The target was a DUF4124 domain-containing protein from Pseudomonas.

Target sequence: MRPVCLFLALALGAPFAVQADEVLFYRYVDDKGVTVLDRQGVPPEYVGKGYQVLNQQGRVVQTVAPALTPEQQQRKQAEKAQADANAQLLQRYSSVEDVDKAQARRLAELDALIANVQNNLQALLAQQAGLQGQAAEQERAGKEVAPELLAQLGGLRDEQVRMKADIARYQAARVRVQQDFAADRARVEQLLR

Starting minibinder sequence: MKLSFVEALIIQRFIDFLDDVESILILFELNSDEDFSDVIKKIIKKTSDFKDFLSDIYDNYLR

Co-folded model of the target and the binder:
């Protein structure tokens, strides 16, 4: 599309000077691909295709670029988003060492949470094993297991499932934190070269 | 389905084993590339399906 806007290279009359307060001419391409030179301006339907403003000597004094296509706008937005992300990263981290320190703090927080739940789970599993032993003894003696003992085992089972789910959630978060910091570390190292 | 307590306990331990295996597979999947990830996801699904089957049997014992 842009090559059509340059058809009038001959209109680049180099020997003439630009005058202040000159009558201006507008050069644009219409919907038939025809270059139009108009003193009154560019019709609104063609402004998005770009145009040139010329003085009386035929010299271009202004070039108005075409509006971006959807693909060009998306590419420009992606480039801006990348630049903004890089700037934010360097605002957070002044060095690769700063990334490593931030990672260490975040992993230590997750490791403390995991250790706390693991300790509580071990205590619960010991209590569960004791009650399971009592229930098995009742059954071996030819008795039905006491309903209250079954209820206690059910409660411990529900808590065990919840604690294991918490540990799994924290472990998955730990893996994602490691991956995210590895990516940030590599990008900070690249950006600071 | 009529289960003794010892039979229900055996099922519960198998459920716990499958849950532990599933948790390990999930962590392994998170650290794997896309091709390996698809294979691991299939194994996770088989493990989860069998765990759910046993869990249904165990939950009916508790009720």
């Amino acid at each position: 599309m842009r090559p059509v806007c340059l058809f009038l290279a001959l209109a680049l009359g180099a020997p003439f000077a630009v005058q202040a307060d000159e009558v201006l001419f507008y050069r644009y391409v219409d919907d038939k691909g025809v270059t139009v030179l108009d003193r009154q301006g560019v019709p609104p339907e063609y402004v998005g295709k770009g145009y040139q403003v010329l003085n009386q000597q035929g010299r271009v004094v202004q070039t108005v670029a075409p509006a971006l296509t959807p693909e060009q706008q998306q590419r420009k937005q992606a480039e801006k988003a990348q630049a903004d992300a890089n700037a934010q990263l360097l605002q957070r981290y002044s060095s690769v060492e700063d990334v490593d320190k931030a990672q260490a703090r975040r992993l230590a927080e997750l490791d403390a949470l995991i250790a706390n739940v693991q300790n509580n789970l071990q205590a619960l599993l010991a209590q569960q094993a004791g009650l399971q032993g009592q229930a098995a003894e009742q059954e071996r003696a030819g008795k039905e297991v006491a309903p209250e003992l079954l209820a206690q085992l059910g409660g411990l089972r529900d808590e065990q499932v919840r604690m294991k789910a918490d540990i799994a959630r924290y472990q998955a978060a730990r893996v994602r934190v490691q991956q995210d910091f590895a990516a940030d570390r590599a990008r900070v190292e690249q950006l600071l070269r | 389905m009529k289960l003794s307590f010892v039979e229900a306990l055996i099922i519960q331990r198998f459920i716990d084993f499958l849950d532990d295996v599933e948790s390990i597979l999930i962590l392994f999947e998170l650290n794997s590339d896309e091709d390996f990830s698809d294979v691991i996801k299939k194994i996770i699904k088989k493990t989860s399906d069998f765990k759910d089957f046993l869990s249904d049997i165990y939950d009916n014992y508790l009720r």

All structures and binding effects described here were computed predictions, not experimental measurements.

## Variant 1: Phe5→Gln + Arg13→Lys

Phe5→Gln + Arg13→Lys, both in the binder's first helix, was expected to hurt binding badly. In the starting design, Phe5 lay against target Gln132, Ala135, Ala136, Val145 and Leu153, with its backbone hydrogen-bonded to target Glu139. Binder Arg13 only grazed target Gln132.

The variant could not be placed reliably on the target. A polar amide may have suited that largely hydrophobic patch poorly, but its effect could not be separated from the lysine's. The starting design remained the parent sequence.

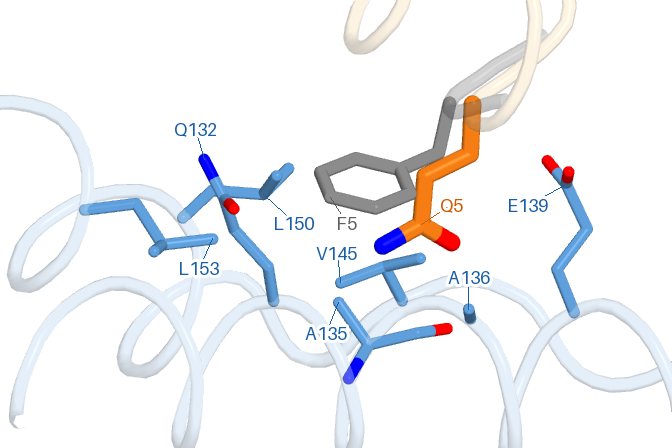
Phe5→Gln overlaid on the parent's pose, with the old side chain in gray, the new one in orange and target residues, including Ala135, Ala136, Val145 and Leu153, in blue. Here and below, any dashes link polar atoms that lie close in one sampled model; the text counts only contacts that most of the models share.

## Variant 2: Arg13→Met + Tyr61→Asp

A large loss in binding was also predicted for Arg13→Met + Tyr61→Asp. Both original residues made only marginal contact: binder Arg13 with target Gln132, and Tyr61, in the binder's second helix, with target Leu150.

No dependable complex emerged, which such light contacts did not explain. Removing a positive charge and adding a negative one near a hydrophobic surface may have contributed. Neither mutation was kept.

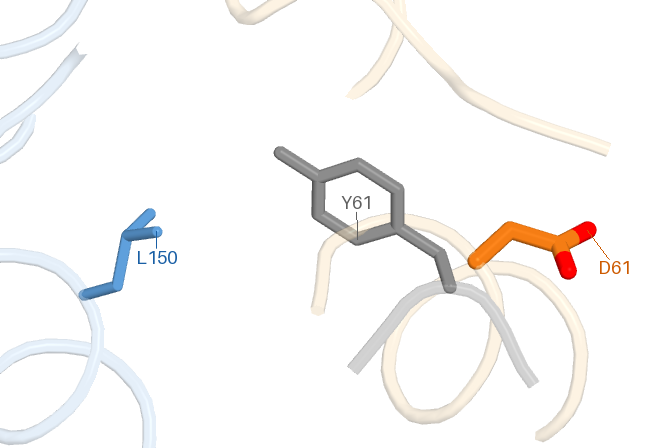
Binder Tyr61→Asp beside target Leu150.

## Variant 3: Phe5→Met + Leu27→Glu

Phe5→Met + Leu27→Glu was expected to hurt severely and was discarded. The mutations sat at opposite ends of the binder's first helix, where Phe5 had covered the hydrophobic patch and Leu27 had rested against target Gln171.

The variant's binding mode was too uncertain to yield new contacts. Methionine is hydrophobic but more flexible than an aromatic ring, while glutamate put a charge where a nonpolar side chain had packed. Either or both could have been responsible.

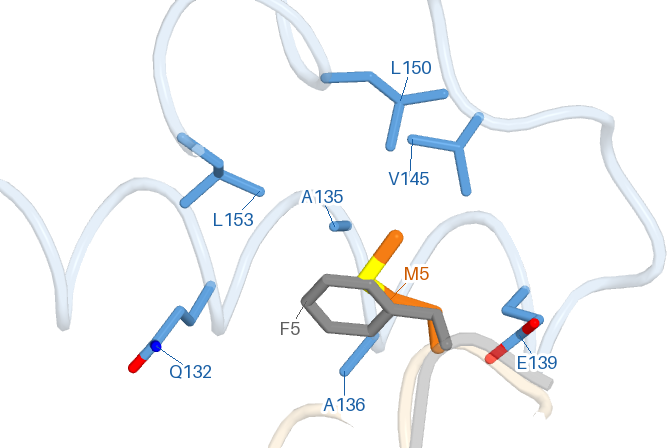
Binder Phe5→Met among target residues including Ala135, Ala136, Val145 and Leu153.

## Variant 4: Phe5→Ser

On its own, Phe5→Ser was expected to leave binding about the same. Serine still touched target Ala135 and Ala136 and kept the backbone hydrogen bond to Glu139. It no longer reached target Gln132, Val145 or Leu153, but added a hydrogen bond to Glu139.

Other contacts shifted too. Binder Gln12 moved its hydrogen bond from target Gln132 to Gln160 and packed against target Gln128. Binder Asp16 switched its salt bridge from target Arg157 to Lys164, and binder Val6 lost its backbone bond to target Glu139.

The new polar contacts may have offset the lost packing, so removal of the ring seemed insufficient to explain the earlier losses. The parent sequence kept Phe5.

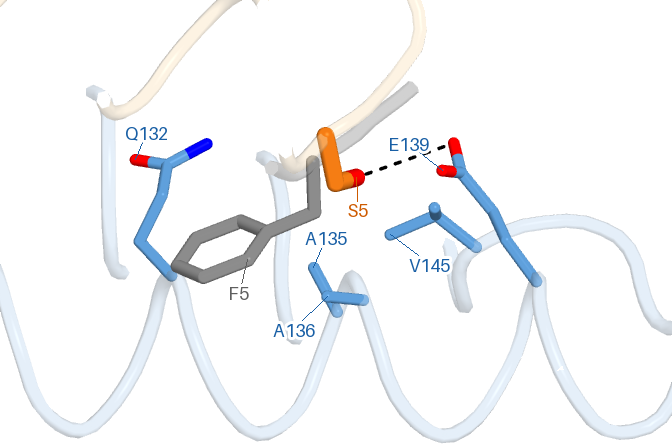
Phe5→Ser near target Ala135, Ala136 and Glu139, with the old binder overlaid on the new pose.

## Variant 5: Asn31→Asp

Asn31→Asp, in the loop between the binder's helices, was expected to help greatly. Asparagine had only brushed target Val175 and Gln179, whereas aspartate settled against Val175. Farther away, binder Val6 gained packing with target Ala136, and binder Arg13 gained a hydrogen bond to target Gln132. Binder Phe5 and Gln12 lost their contacts with that glutamine, and binder Leu30 lost its backbone bond to target Gln179.

Aspartate is nearly the same shape as asparagine, so its negative charge near target Arg174 was a plausible cause, although the contacts did not establish this. This variant became the parent sequence.

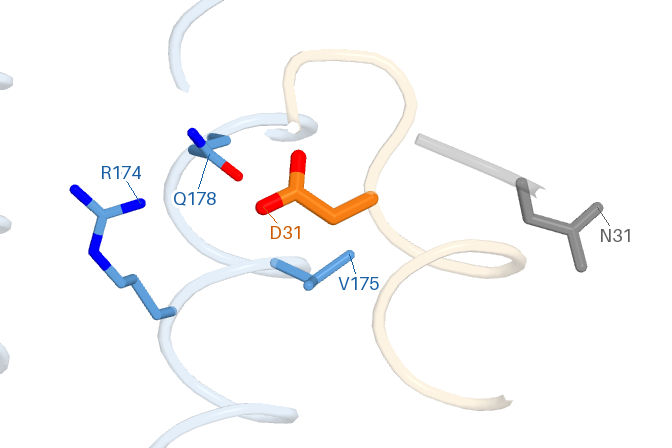
Asn31→Asp near target Arg174, Val175 and Gln178, with the old binder overlaid on the new pose.

## Variant 6: Leu9→Lys + Asp31→Pro

Predicted binding fell sharply with Leu9→Lys + Asp31→Pro. In the parent, binder Leu9 had packed against target Gln132 and binder Asp31 against target Val175, but the variant had no trustworthy placement.

Lysine brought a charge into a packing position on the first helix, while proline removed the newly acquired acid and constrained the loop. The damage could not be assigned to either alone, and both were dropped.

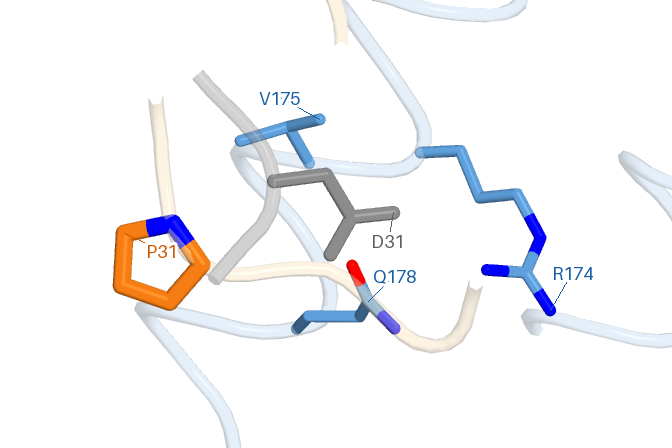
Asp31→Pro overlaid on the parent's pose, beside target Arg174, Val175 and Gln178.

## Variant 7: Asp16→Ala

The single mutation Asp16→Ala was expected to hurt a great deal. Midway along the binder's first helix, Asp16 had formed a salt bridge with target Arg157 and a hydrogen bond with target Gln160.

Alanine's methyl group can make neither interaction, and no convincing complex was predicted. Since alanine generally suits helices, the loss of a polar anchor was a likelier explanation than a damaged fold. Asp16 stayed.

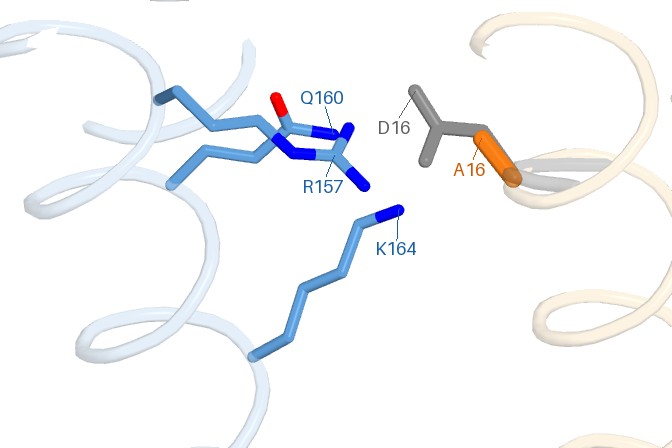
Asp16→Ala overlaid on the parent's pose, facing target Arg157, Gln160 and Lys164.

## Variant 8: Phe17→Tyr + Ser32→Pro

Together, Phe17→Tyr + Ser32→Pro were expected to help. Position 17, in the binder's first helix, made no consistent target contact with either side chain. In the loop, Ser32 had made none either, but proline packed against target Gln178. Binder Asp31 also gained a hydrogen bond to that glutamine, and binder Asp33 gained packing and a salt bridge with target Arg174.

Proline restricts the backbone and may have held the neighbouring acids toward the target, though a contribution from tyrosine could not be excluded. Both mutations joined Asp31 in the parent sequence.

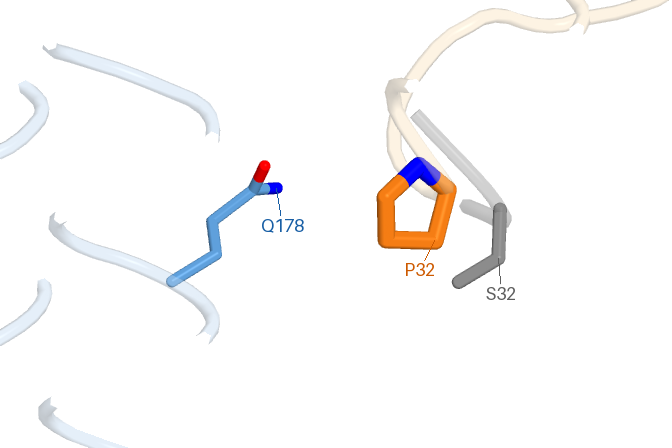
Binder Ser32→Pro beside target Gln178.

## Variant 9: Pro32→Gly

Pro32→Gly was expected to hurt heavily. Glycine lost proline's packing against target Gln178, and binder Asp31 lost its hydrogen bond to that residue and a salt bridge it had made with target Arg174. Binder Val6 also came away from target Ala136.

Renewed contacts from binder Phe5 and Gln12 to target Gln132, and from binder Leu30 to target Ala172, apparently did not compensate. With Tyr17 unchanged, the result supported a role for proline itself, probably through both packing and loop rigidity. Pro32 was retained.

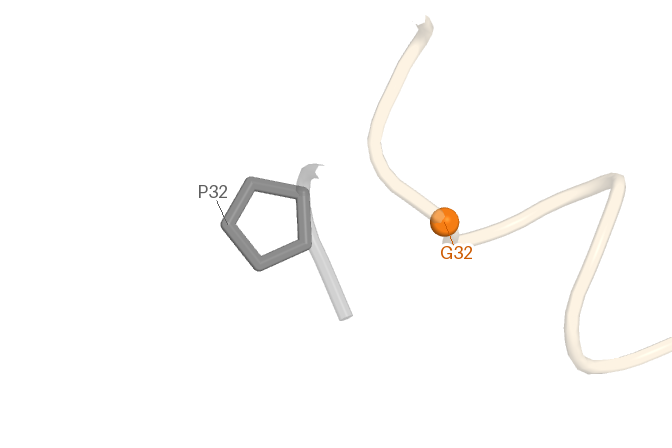
Pro32→Gly, with the old binder overlaid on the new pose and no target residue close enough to draw.

## Variant 10: Phe5→His + Leu9→Asn

For Phe5→His + Leu9→Asn, the prediction was a steep drop in binding. Binder Phe5 had been nestled among target Ala135, Ala136, Val145, Leu150 and Leu153, with binder Leu9 against target Gln132.

The variant could not be positioned with any certainty. Making adjacent helical turns more polar may have removed too much hydrophobic surface at once, though neither mutation was tested alone. The parent sequence stood.

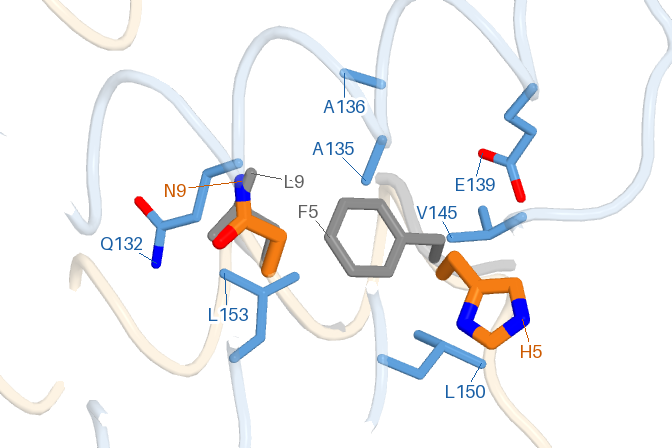
Phe5→His + Leu9→Asn overlaid on the parent's pose, near target Gln132, Ala136, Val145 and Leu153.

## Variant 11: Leu30→Lys + Ser48→Glu

Leu30→Lys + Ser48→Glu was expected to make little difference. At the end of the binder's first helix, lysine skimmed target Val175 just as leucine had. Position 48, in the second helix, had no lasting target contact before or after. Both charges could probably remain in solvent, and neither was carried forward.

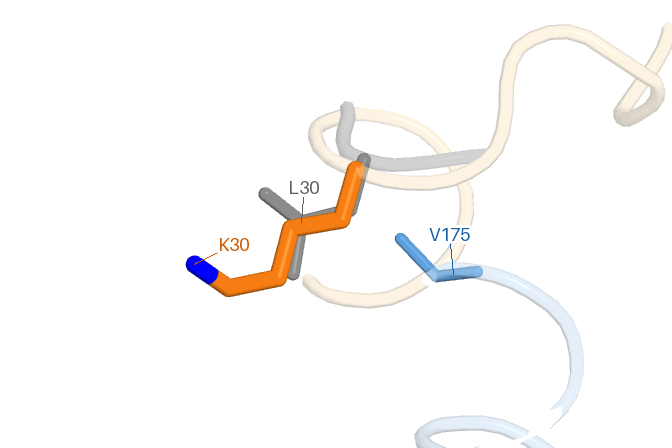
Binder Leu30→Lys beside target Val175.

## Variant 12: Val39→Thr

Predicted binding was essentially unchanged by Val39→Thr. Neither residue engaged the target steadily from this site in the binder's second helix. Threonine's similar branched shape may have made its hydroxyl easy to accommodate. The parent sequence kept valine.

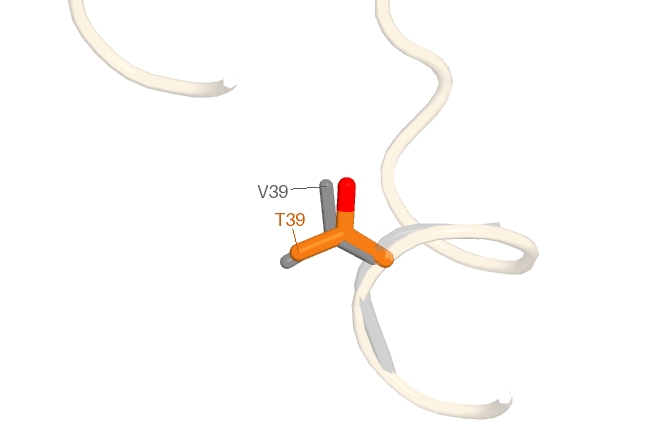
Binder Val39→Thr, with no target residue near enough to show.

## Variant 13: Phe28→Tyr

Phe28→Tyr was expected neither to help nor to hurt appreciably. Unlike neighbouring Leu27 in the binder's first helix, this position made no persistent target contact, and the added hydroxyl created none. The mutation was not adopted.

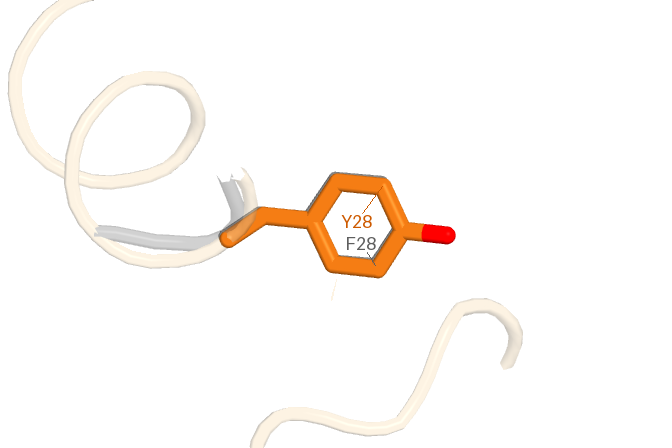
Binder Phe28→Tyr, with no target residue within drawing distance.

## Variant 14: Asp52→Asn

With Asp52→Asn, binding was expected to stay about level. This site in the binder's second helix had no regular target partner in either form, which probably explained why its charge was dispensable. The parent sequence was left as it was.

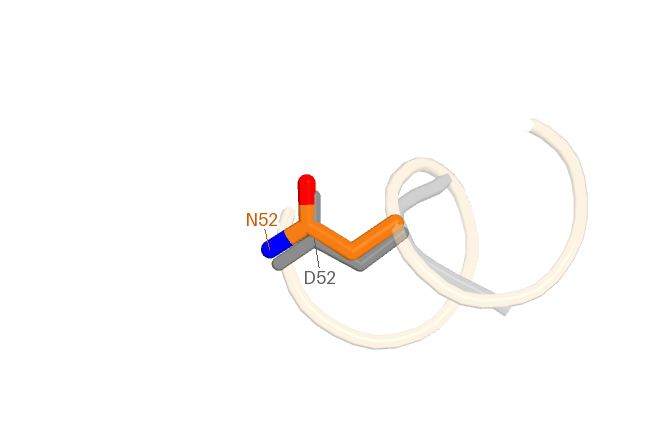
Binder Asp52→Asn, with no target residue close enough to appear.

## Variant 15: Val6→Ala

Val6→Ala, near the start of the binder's first helix, was expected to hurt. Alanine preserved the backbone hydrogen bond to target Glu139 but lost valine's packing against target Ala136. In the distant binder loop, Pro32 and Asp33 lost their packing against target Gln178 and Arg174, respectively. The smaller side chain may have changed how the whole helix sat, and Val6 was kept.

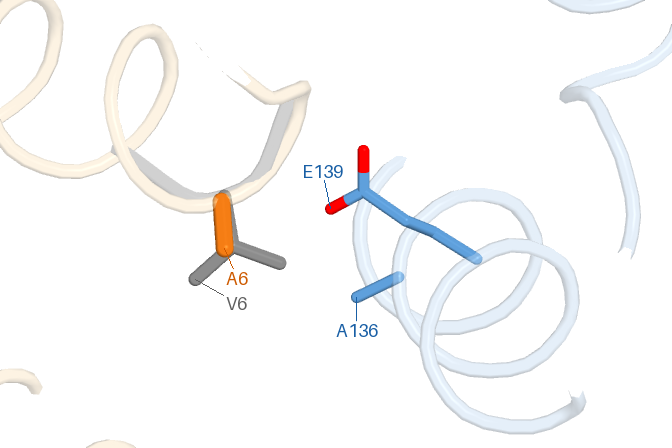
Binder Val6→Ala beside target Ala136 and Glu139.

## What the predictions favored

The best design was variant 8, which carried Phe17→Tyr + Asn31→Asp + Ser32→Pro and was predicted to bind far better than the starting design.

Final sequence: MKLSFVEALIIQRFIDYLDDVESILILFELDPDEDFSDVIKKIIKKTSDFKDFLSDIYDNYLR

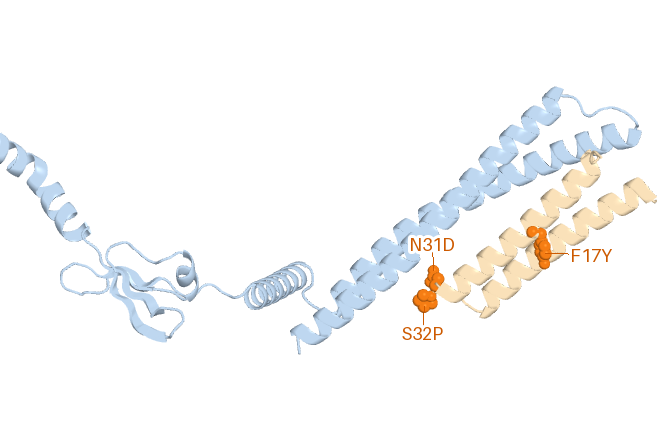
The whole final complex, with the target in pale blue, the binder in pale orange and side chains that differ from the start as orange spheres.

The predictions favored a first helix with nonpolar side chains at one end: binder Phe5 and Val6 on the patch around target Ala136, their backbones bonded to target Glu139, and binder Leu9 against target Gln132. Serine was tolerated at position 5, alongside rearranged hydrogen bonds. Mid-helix, acids suited the target, with binder Asp16 and Asp20 paired to target Arg157 and Lys164. Binder Leu27 then packed against target Gln171. Support for Leu9 and Leu27 came only from paired mutations, and Asp20 was never varied.

In the loop, the predictions favored an acidic, conformationally restricted Asp31–Pro32–Asp33 segment facing target Arg174, Val175 and Gln178. The substitutions tried at binder positions 28, 30, 39, 48 and 52 mattered little. The clearest changes to avoid were removing the acid at 16, putting glycine at 32 and shrinking Val6, with more tentative evidence against polar or charged residues at 9 and 27.